# Interface substitutions in a minibinder against cysteine dioxygenase

Target, cysteine dioxygenase from a Planctomycetota bacterium: MPETLIQRVETGAERALEEYVQTVRGHVEGPAPIEETVENIVQAQTELISPEFQMPDAYRRVKEGAPYTRNLVYQDPSNRFSVISICWGPFQETSVHDHIHWCVVGVLEGAIHAIDYQRLDDETEQGRARLAIHKSTLHPAGSVIGLTPPPRTNIHKMSNGGHAQAISLHTYGDAGTKARVFAPVAGTFEIVDLEFHNP

Starting minibinder, 74 residues: MKLSEEEKERRREVIREAAREIIEKLGDEELSLRELYDEVVELTKERVGSELTDEEKAKVKEYVLLIREKRKQR

This is the structural model for those sequences.
Amino acid sequence: MPETLIQRVETGAERALEEYVQTVRGHVEGPAPIEETVENIVQAQTELISPEFQMPDAYRRVKEGAPYTRNLVYQDPSNRFSVISICWGPFQETSVHDHIHWCVVGVLEGAIHAIDYQRLDDETEQGRARLAIHKSTLHPAGSVIGLTPPPRTNIHKMSNGGHAQAISLHTYGDAGTKARVFAPVAGTFEIVDLEFHNP
Amino acid sequence: MKLSEEEKERRREVIREAAREIIEKLGDEELSLRELYDEVVELTKERVGSELTDEEKAKVKEYVLLIREKRKQR
Repeated sequence: MPETLIQRVETGAERALEEYVQTVRGHVEGPAPIEETVENIVQAQTELISPEFQMPDAYRRVKEGAPYTRNLVYQDPSNRFSVISICWGPFQETSVHDHIHWCVVGVLEGAIHAIDYQRLDDETEQGRARLAIHKSTLHPAGSVIGLTPPPRTNIHKMSNGGHAQAISLHTYGDAGTKARVFAPVAGTFEIVDLEFHNP
Repeated sequence: MKLSEEEKERRREVIREAAREIIEKLGDEELSLRELYDEVVELTKERVGSELTDEEKAKVKEYVLLIREKRKQR
């Protein structure tokens, strides 16, 4: 029996996402330095998240009670990169955190508000960090941002910037299971484990 | 609803002021982002005398997020 129209649309989106994953793998396995690798992945994700692309249902799930939902799309067996779809309810937000390695974030649906921080201390005191707000940016659908790991520019707090659910696609240069979470008032941080909310 | 650029700017300033007032008054309480947002929206509506546009509601959330985080640095 031929696939239904709904099944063909979902299969097309799943193929596009799989092709993106293979493109990322090719860049990660290649010899380019990290900055060029991130730029290439930004380009690939920009091409993926055209207006016609819709996140497959498997990766747009919402877990009730979670602060936002992290749907794992792909995790490299050698933990060289991961691809995660994040679904944001209208008032959901992250901690202030950074990414240990590079990342690429694209906004598929809605908008994401990011408050970026810079680190003011010299990073010599374990578990401590002084932060200042650097800027606040509203990223509309279609935006793709690449972040490399200079510590001062990779610290942020993200939230849903609109009134409808938002969806963003995150590609990390690691397993996507750890973050450094900051407590700006206390001037501290800790490394935390992050869970995925999909089976 | 059609608003002049002058009226849009005036209403944005009302939003900004309302967000500062609400967060100064309530920012030390354990209120959610939604609760702070709702307070600012209602105060703004009272002051401008009308419903807020979708753009203005997005500005309320933007100002609440930023002002709340700035307060934590004090």

The site on the target comprised a strand surface (H113, I115, Y117, L131 to I133, S136, K157 and S159) and neighbouring loops (P90, F91, E93, G161 to H163 and V185). Binder helix 2 rested on target F91 through L33, R34 and Y37. Helix 3 crossed the strands, with binder K61 hydrogen bonded to the target backbone, R68 paired with target E93, and E69 hydrogen bonded to target Y117. All structures and binding effects reported here were computed, and none is an experimental finding.

(1) The variant with E62->M and L66->K was built from the starting design and was predicted to be the weaker binder. M62 packed against target H113, which the glutamate had only grazed. However, L66 had rested on target I133 and S136, and the lysine made only marginal contact there. Losing a hydrophobic side chain beside I133 may have outweighed the new packing. The starting design remained the running best.

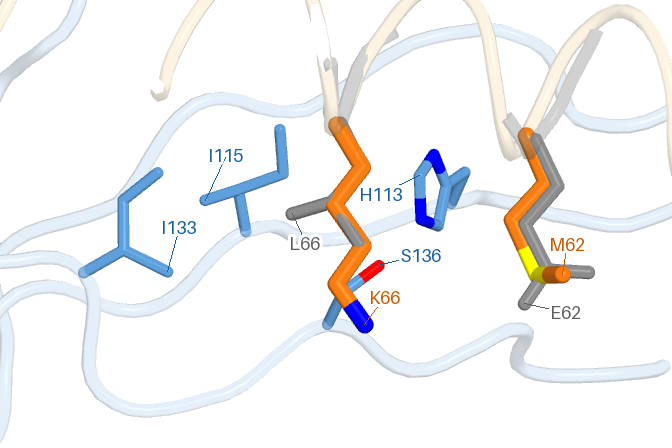
L66->K and E62->M, with old side chains in gray and new ones in orange, beside target H113, I115, I133 and S136 in blue. Throughout, dashed lines are the polar contacts of just the one model drawn; the text follows the consensus of the predictions, so the two can differ.

(2) L33->A and E62->R gave a poorer predicted binder than the running best. R62 lay against target H113 and hydrogen bonded to both the backbone and side chain of target S136. A33 was too short to maintain the leucine's packing on target F91 and E93, and binder L65, K70 and K72 also lost packing contacts. The added hydrogen bonds apparently did not compensate, and neither substitution was kept.

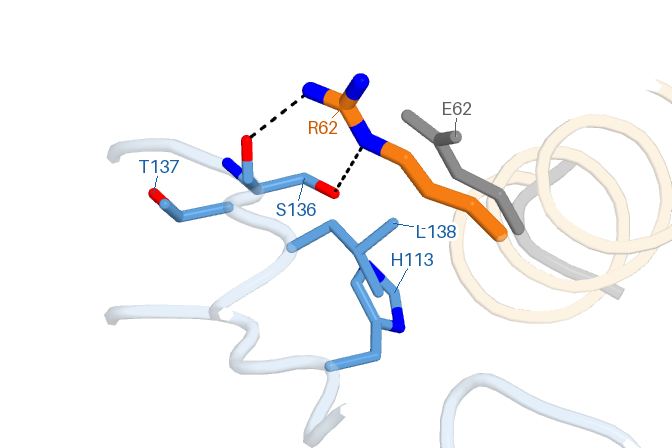
E62->R beside target H113, S136, T137 and L138.

(3) The binder with R68->K and K72->Y was expected to bind far less avidly than the running best. R68 had formed a salt bridge with target E93, and K72 had touched target V185, both near the like charge of target K157. The variant could not be placed reliably on the target and was dropped. Lysine keeps the charge of arginine but lacks its broad guanidinium group, which may matter at E93, although no new contacts were available to check this.

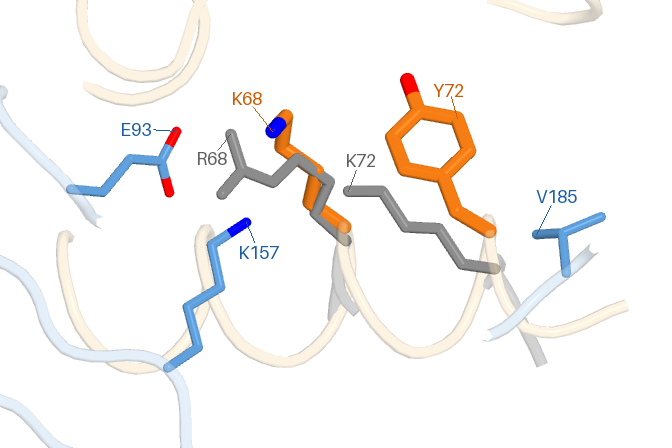
R68->K and K72->Y with target E93, K157 and V185.

(4) Taken together, E62->M and L65->V were a large gain for predicted binding. M62 packed on target H113 and L138, while V65 kept the leucine's contact with H113 and exchanged target S159 for K157. Binder L66 now reached target I115, D54 replaced K57 against target H163, and K72 no longer sat close to target K157. The smaller valine may have let the helix settle while methionine covered a partly hydrophobic patch. E62->M had also appeared in variant 1, so it did not guarantee a gain, and neither substitution was tested alone. Both entered the new running best.

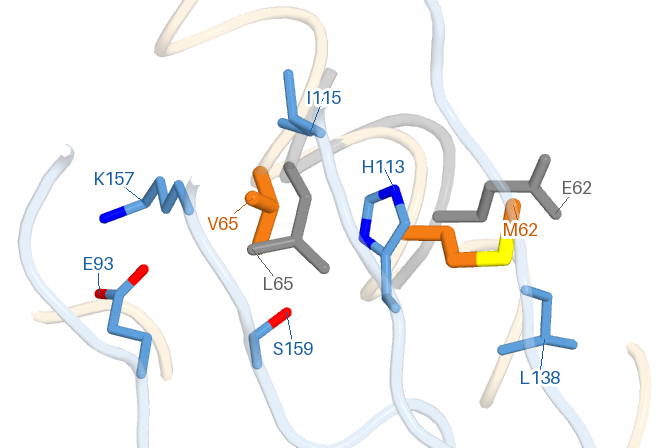
L65->V and E62->M among target H113, I115, L138, K157 and S159.

(5) The variant with R34->Q and K61->R, built from this running best, was modelled as the weaker binder. Q34 still packed on target F91. K61 had also touched F91 while hydrogen bonding to the backbone of target P90, N160 and G162, whereas R61 engaged only G161 and G162. Binder L66 lost target I115 as well. The compact ammonium group of lysine may fit this cluster of backbone carbonyls better than a guanidinium group. The pair was not retained.

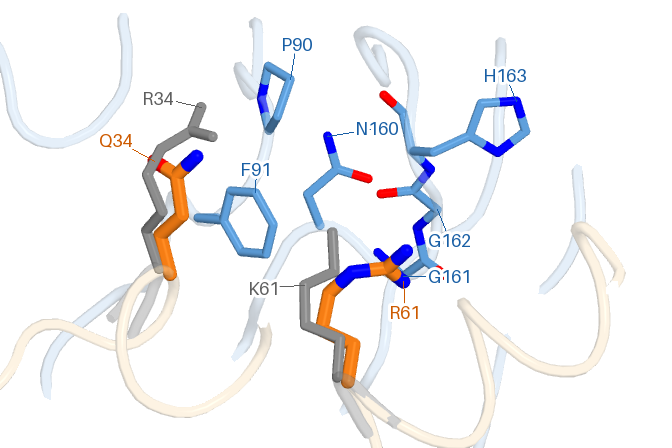
K61->R and R34->Q near target P90, F91 and N160 to H163.

(6) K61->E and M62->A yielded a poorer computed binder, which was set aside. Glutamate cannot donate hydrogen bonds to backbone carbonyls, and E61 bonded to target H113 instead. A62 lost target L138 and scarcely reached H113. Binder R34, Y37 and D38 gained contacts with target H163, but D54, L66 and K72 lost packing. Either substitution could have accounted for the decline.

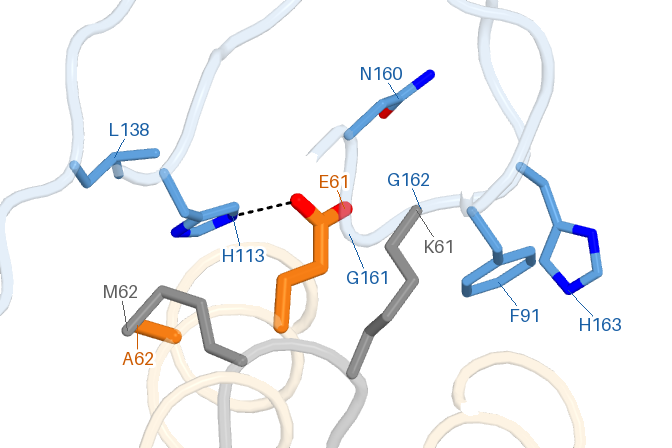
K61->E and M62->A with target F91, H113, L138 and N160 to H163.

(7) The binder with R34->I and K72->M was predicted to bind much less avidly than the running best. R34 had packed on target F91 and K72 on target V185. Hydrophobic replacements might seem suited to such neighbours, yet no dependable binding geometry emerged. The contacts did not explain the size of the loss, and the variant was discarded.

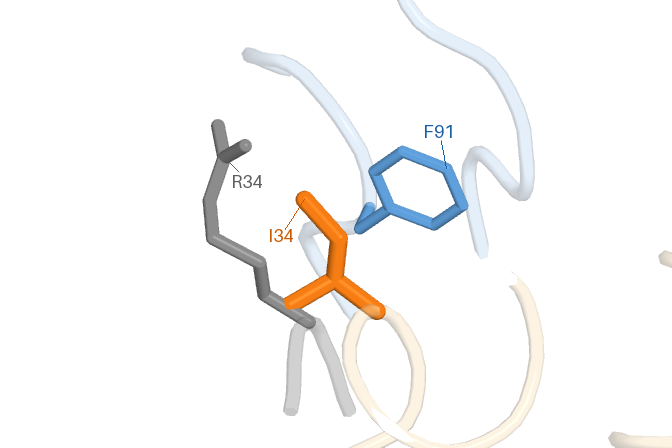
R34->I beside target F91.

(8) Y37->M and V65->R amounted to a large loss for modelled binding. Y37 had rested on target F91, but M37 found no stable partner. The binder took up a different position, with R65 meeting target Y59, N198 and P199. A long cation was probably hard to accommodate in the valine's place, between target H113 and the positively charged K157. The running best was unchanged.

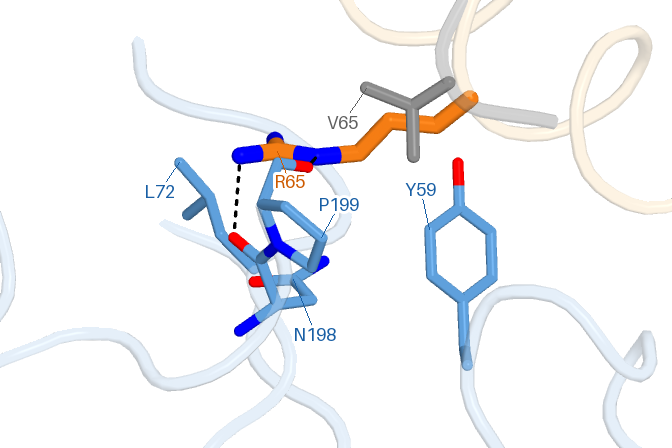
V65->R with target Y59, L72, N198 and P199, the previous binder superimposed on the variant's pose.

(9) The variant with R68->L and E69->K was computed to be by far the weaker binder, and no trustworthy complex was obtained. In the running best, R68 paired with target E93, while E69 formed a salt bridge with target K157, hydrogen bonded to Y117 and packed on I115. Removing one charge and reversing the other plausibly destroyed this complementarity. Neither change was carried forward.

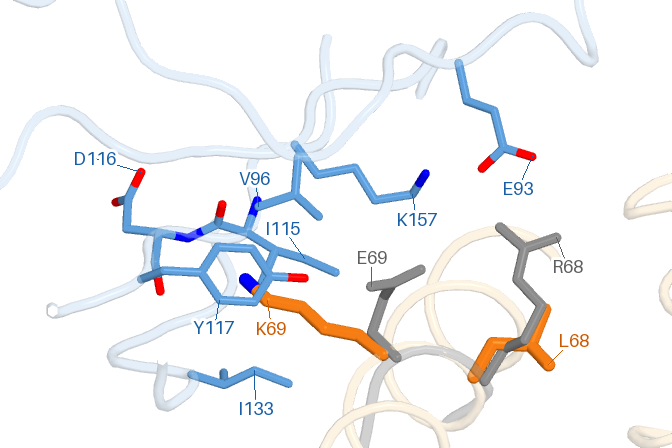
E69->K and R68->L near target E93, I115, Y117 and K157, the variant superimposed on the earlier design's pose.

(10) Y37->N and D54->S gave a poorer predicted binder than the running best. Y37 had packed on target F91, and D54 had hydrogen bonded to target H163. The variant docked differently, with S54 against target P77 and N37 lacking a consistent contact. The shorter side chains may have been unable to hold the two loops, and both were rejected.

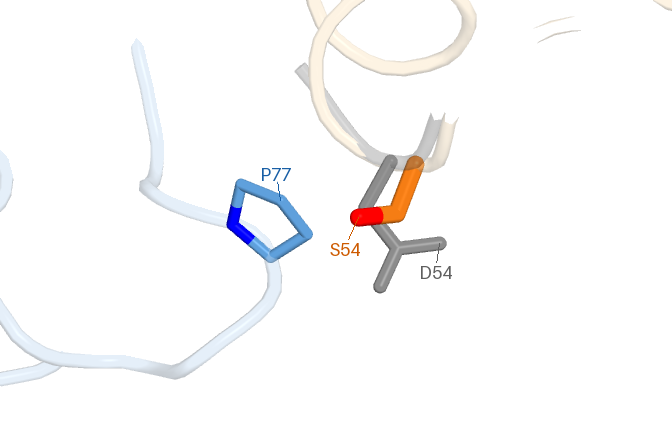
D54->S beside target P77, the previous binder superimposed on the variant's pose.

(11) The binder with K61->L and K72->Y was expected to bind about as avidly as the running best, which was retained. L61 gave up the lysine's backbone hydrogen bonds but packed on target F91, G161 and G162, and Y72 preserved the contact with target V185. Binder Y37 gained a hydrogen bond to target H163, while Q73 lost its bond to target L131. The hydrogen bonds of K61 thus appeared replaceable in this combination. Tolerance of Y72 also pointed to R68->K as the likelier problem in variant 3, although the backgrounds differed.

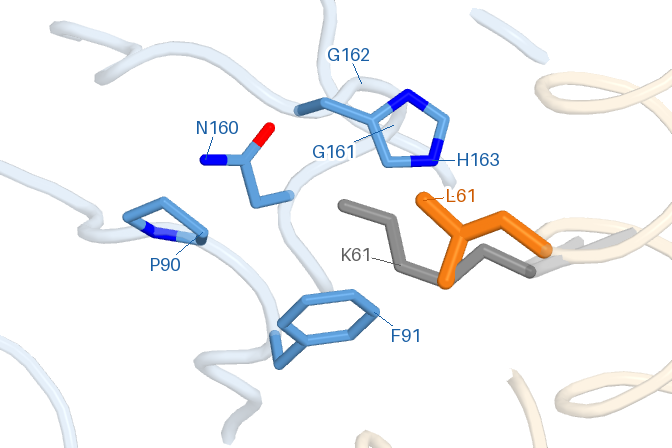
K61->L near target P90, F91 and N160 to H163.

(12) V65->A and E69->V represented a large loss for predicted binding and were not adopted. A65 only brushed target H113 and I115, where valine had packed on H113 and K157. V69 still touched target K157 but lacked the salt bridge, the hydrogen bond to Y117 and the packing on I115. Both an underfilled position 65 and the missing carboxylate could have contributed.

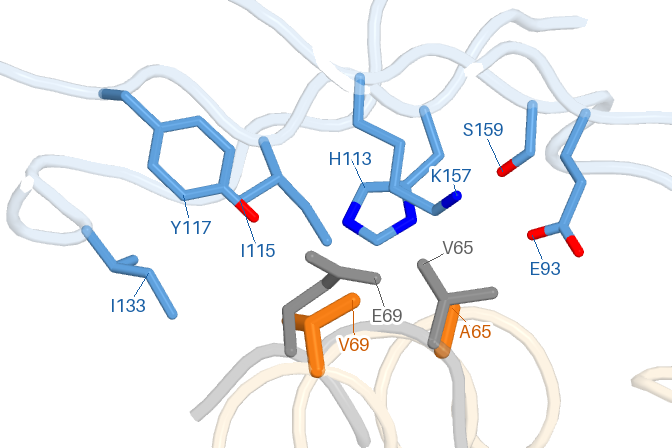
E69->V and V65->A among target H113, I115, Y117 and K157.

(13) The variant with Y37->F and E69->I was modelled as a much weaker binder and was discarded. F37 packed on target F91 as tyrosine had, whereas I69 retained only packing on target K157. Binder K72 and Q73 also lost target contacts. Because the aromatic contact survived, loss of the glutamate's polar interactions was the more probable cause.

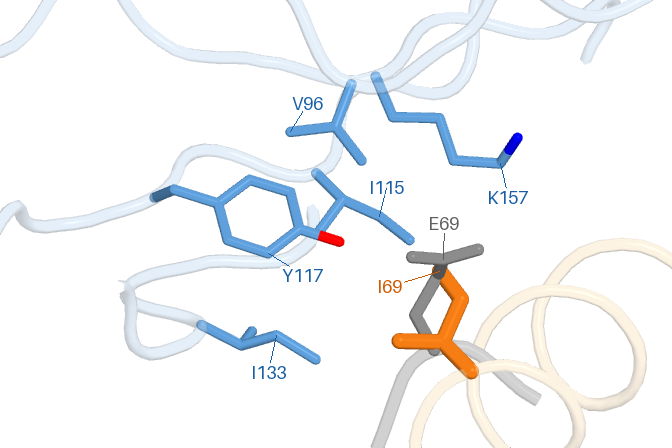
E69->I with target V96, I115, Y117, I133 and K157.

(14) R34->E and Y37->V produced a poorer computed binder than the running best. Both original residues had lain against target F91. Neither replacement held a persistent contact, and the binder shifted to another arrangement. This suggested that long or aromatic side chains around F91 helped orient helix 2. The substitutions were not kept.

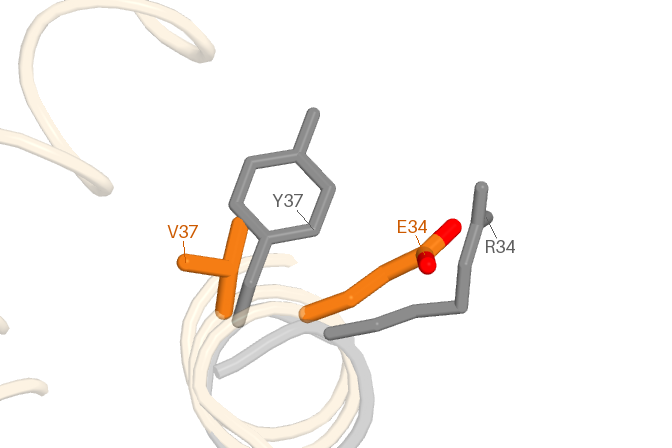
R34->E and Y37->V, the previous binder superimposed on the variant's pose, with no target residue near enough to draw.

(15) The binder with A58->I and Q73->L was predicted to bind more avidly and became the running best. A58 had hardly reached target G161 and G162, whereas I58 packed on target H163. That histidine also gained packing from binder K57 and a hydrogen bond with the backbone of D54. L73 gave up the glutamine's hydrogen bond to the target L131 backbone, but kept A132 and I133 and added packing on L131 and P184. Better nonpolar coverage at either end of the helix 3 interface may explain the gain.

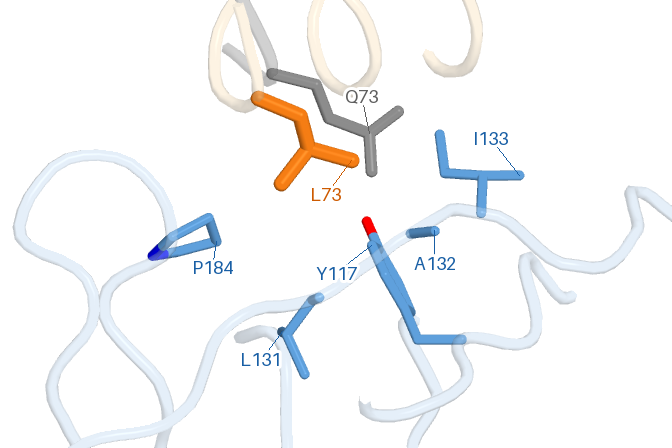
Q73->L among target Y117, L131, A132, I133 and P184.

(16) R34->N and E69->Y were a loss for modelled binding and were dropped. N34 did not maintain the contact with target F91, and the binder relocated, placing Y69 against the target's own D57, A58 and R61. A bulky neutral ring presumably could not stand in for the carboxylate between target Y117 and K157, though the change at position 34 may also have mattered.

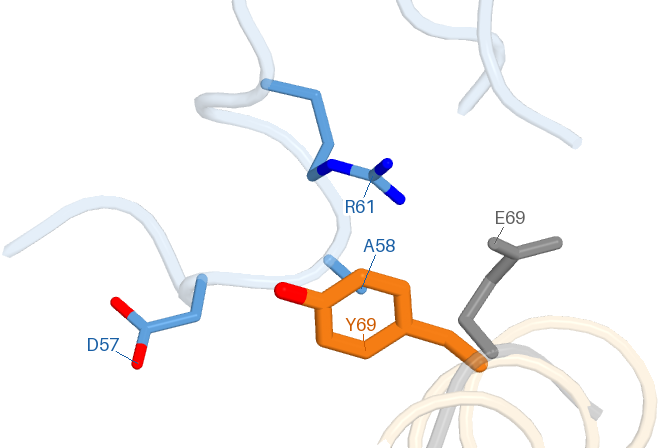
E69->Y with target D57, A58 and R61, the previous binder superimposed on the variant's pose.

(17) The variant with L33->V and E69->L was predicted to be the weaker binder and was not retained. V33 kept target F91 but lost E93, and the salt bridge from binder R68 to E93 also disappeared. L69 preserved packing on target I115 and K157 without the glutamate's polar bonds. New contacts from binder I58 to target L138 and from L73 to target V185 apparently did not offset the lost charge pairs.

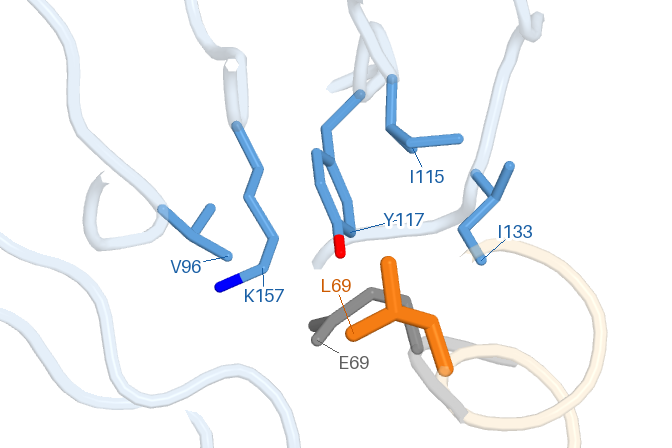
E69->L with target V96, I115, Y117, I133 and K157.

The best design overall was variant 15, which carried A58->I, E62->M, L65->V and Q73->L. It had a confidently modelled interface and was predicted to bind far better than the starting design.

Final sequence: MKLSEEEKERRREVIREAAREIIEKLGDEELSLRELYDEVVELTKERVGSELTDEEKIKVKMYVVLIREKRKLR

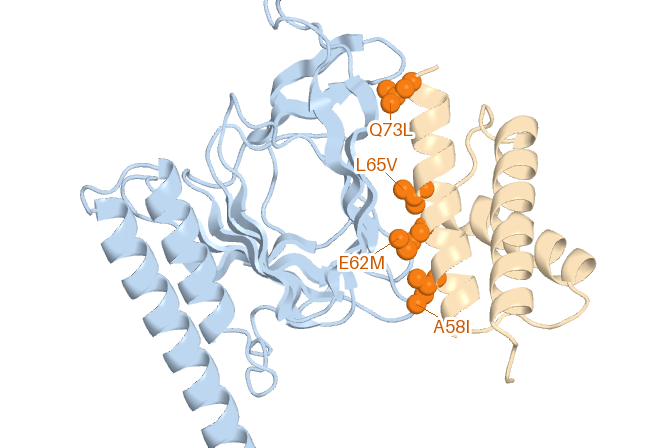
The final complex, with the target in pale blue, the binder in pale orange and the side chains that differ from the start as orange spheres.

Against this target, the predictions favored a charged centre on helix 3 flanked by hydrophobic packing, although paired substitutions left each positional preference an inference. The most consistent was for glutamate at binder position 69, facing target Y117 and K157, since every variant that replaced it fared worse. Arginine at 68 was favored opposite target E93. Around this centre, the preferred residues were isoleucine at 58 on target H163, methionine at 62 on H113 and L138, valine at 65 on H113 and K157, leucine at 66 on I115 and I133, and leucine at 73 between L131 and P184. Lysine suited position 61, with leucine tolerated alongside Y72. On helix 2, the predictions favored keeping L33, R34 and Y37 around target F91. They disfavored variants that shortened those side chains, put arginine or glutamate at 61, reduced 65 to alanine, or introduced positive charge at 62, 65, 66 or 69.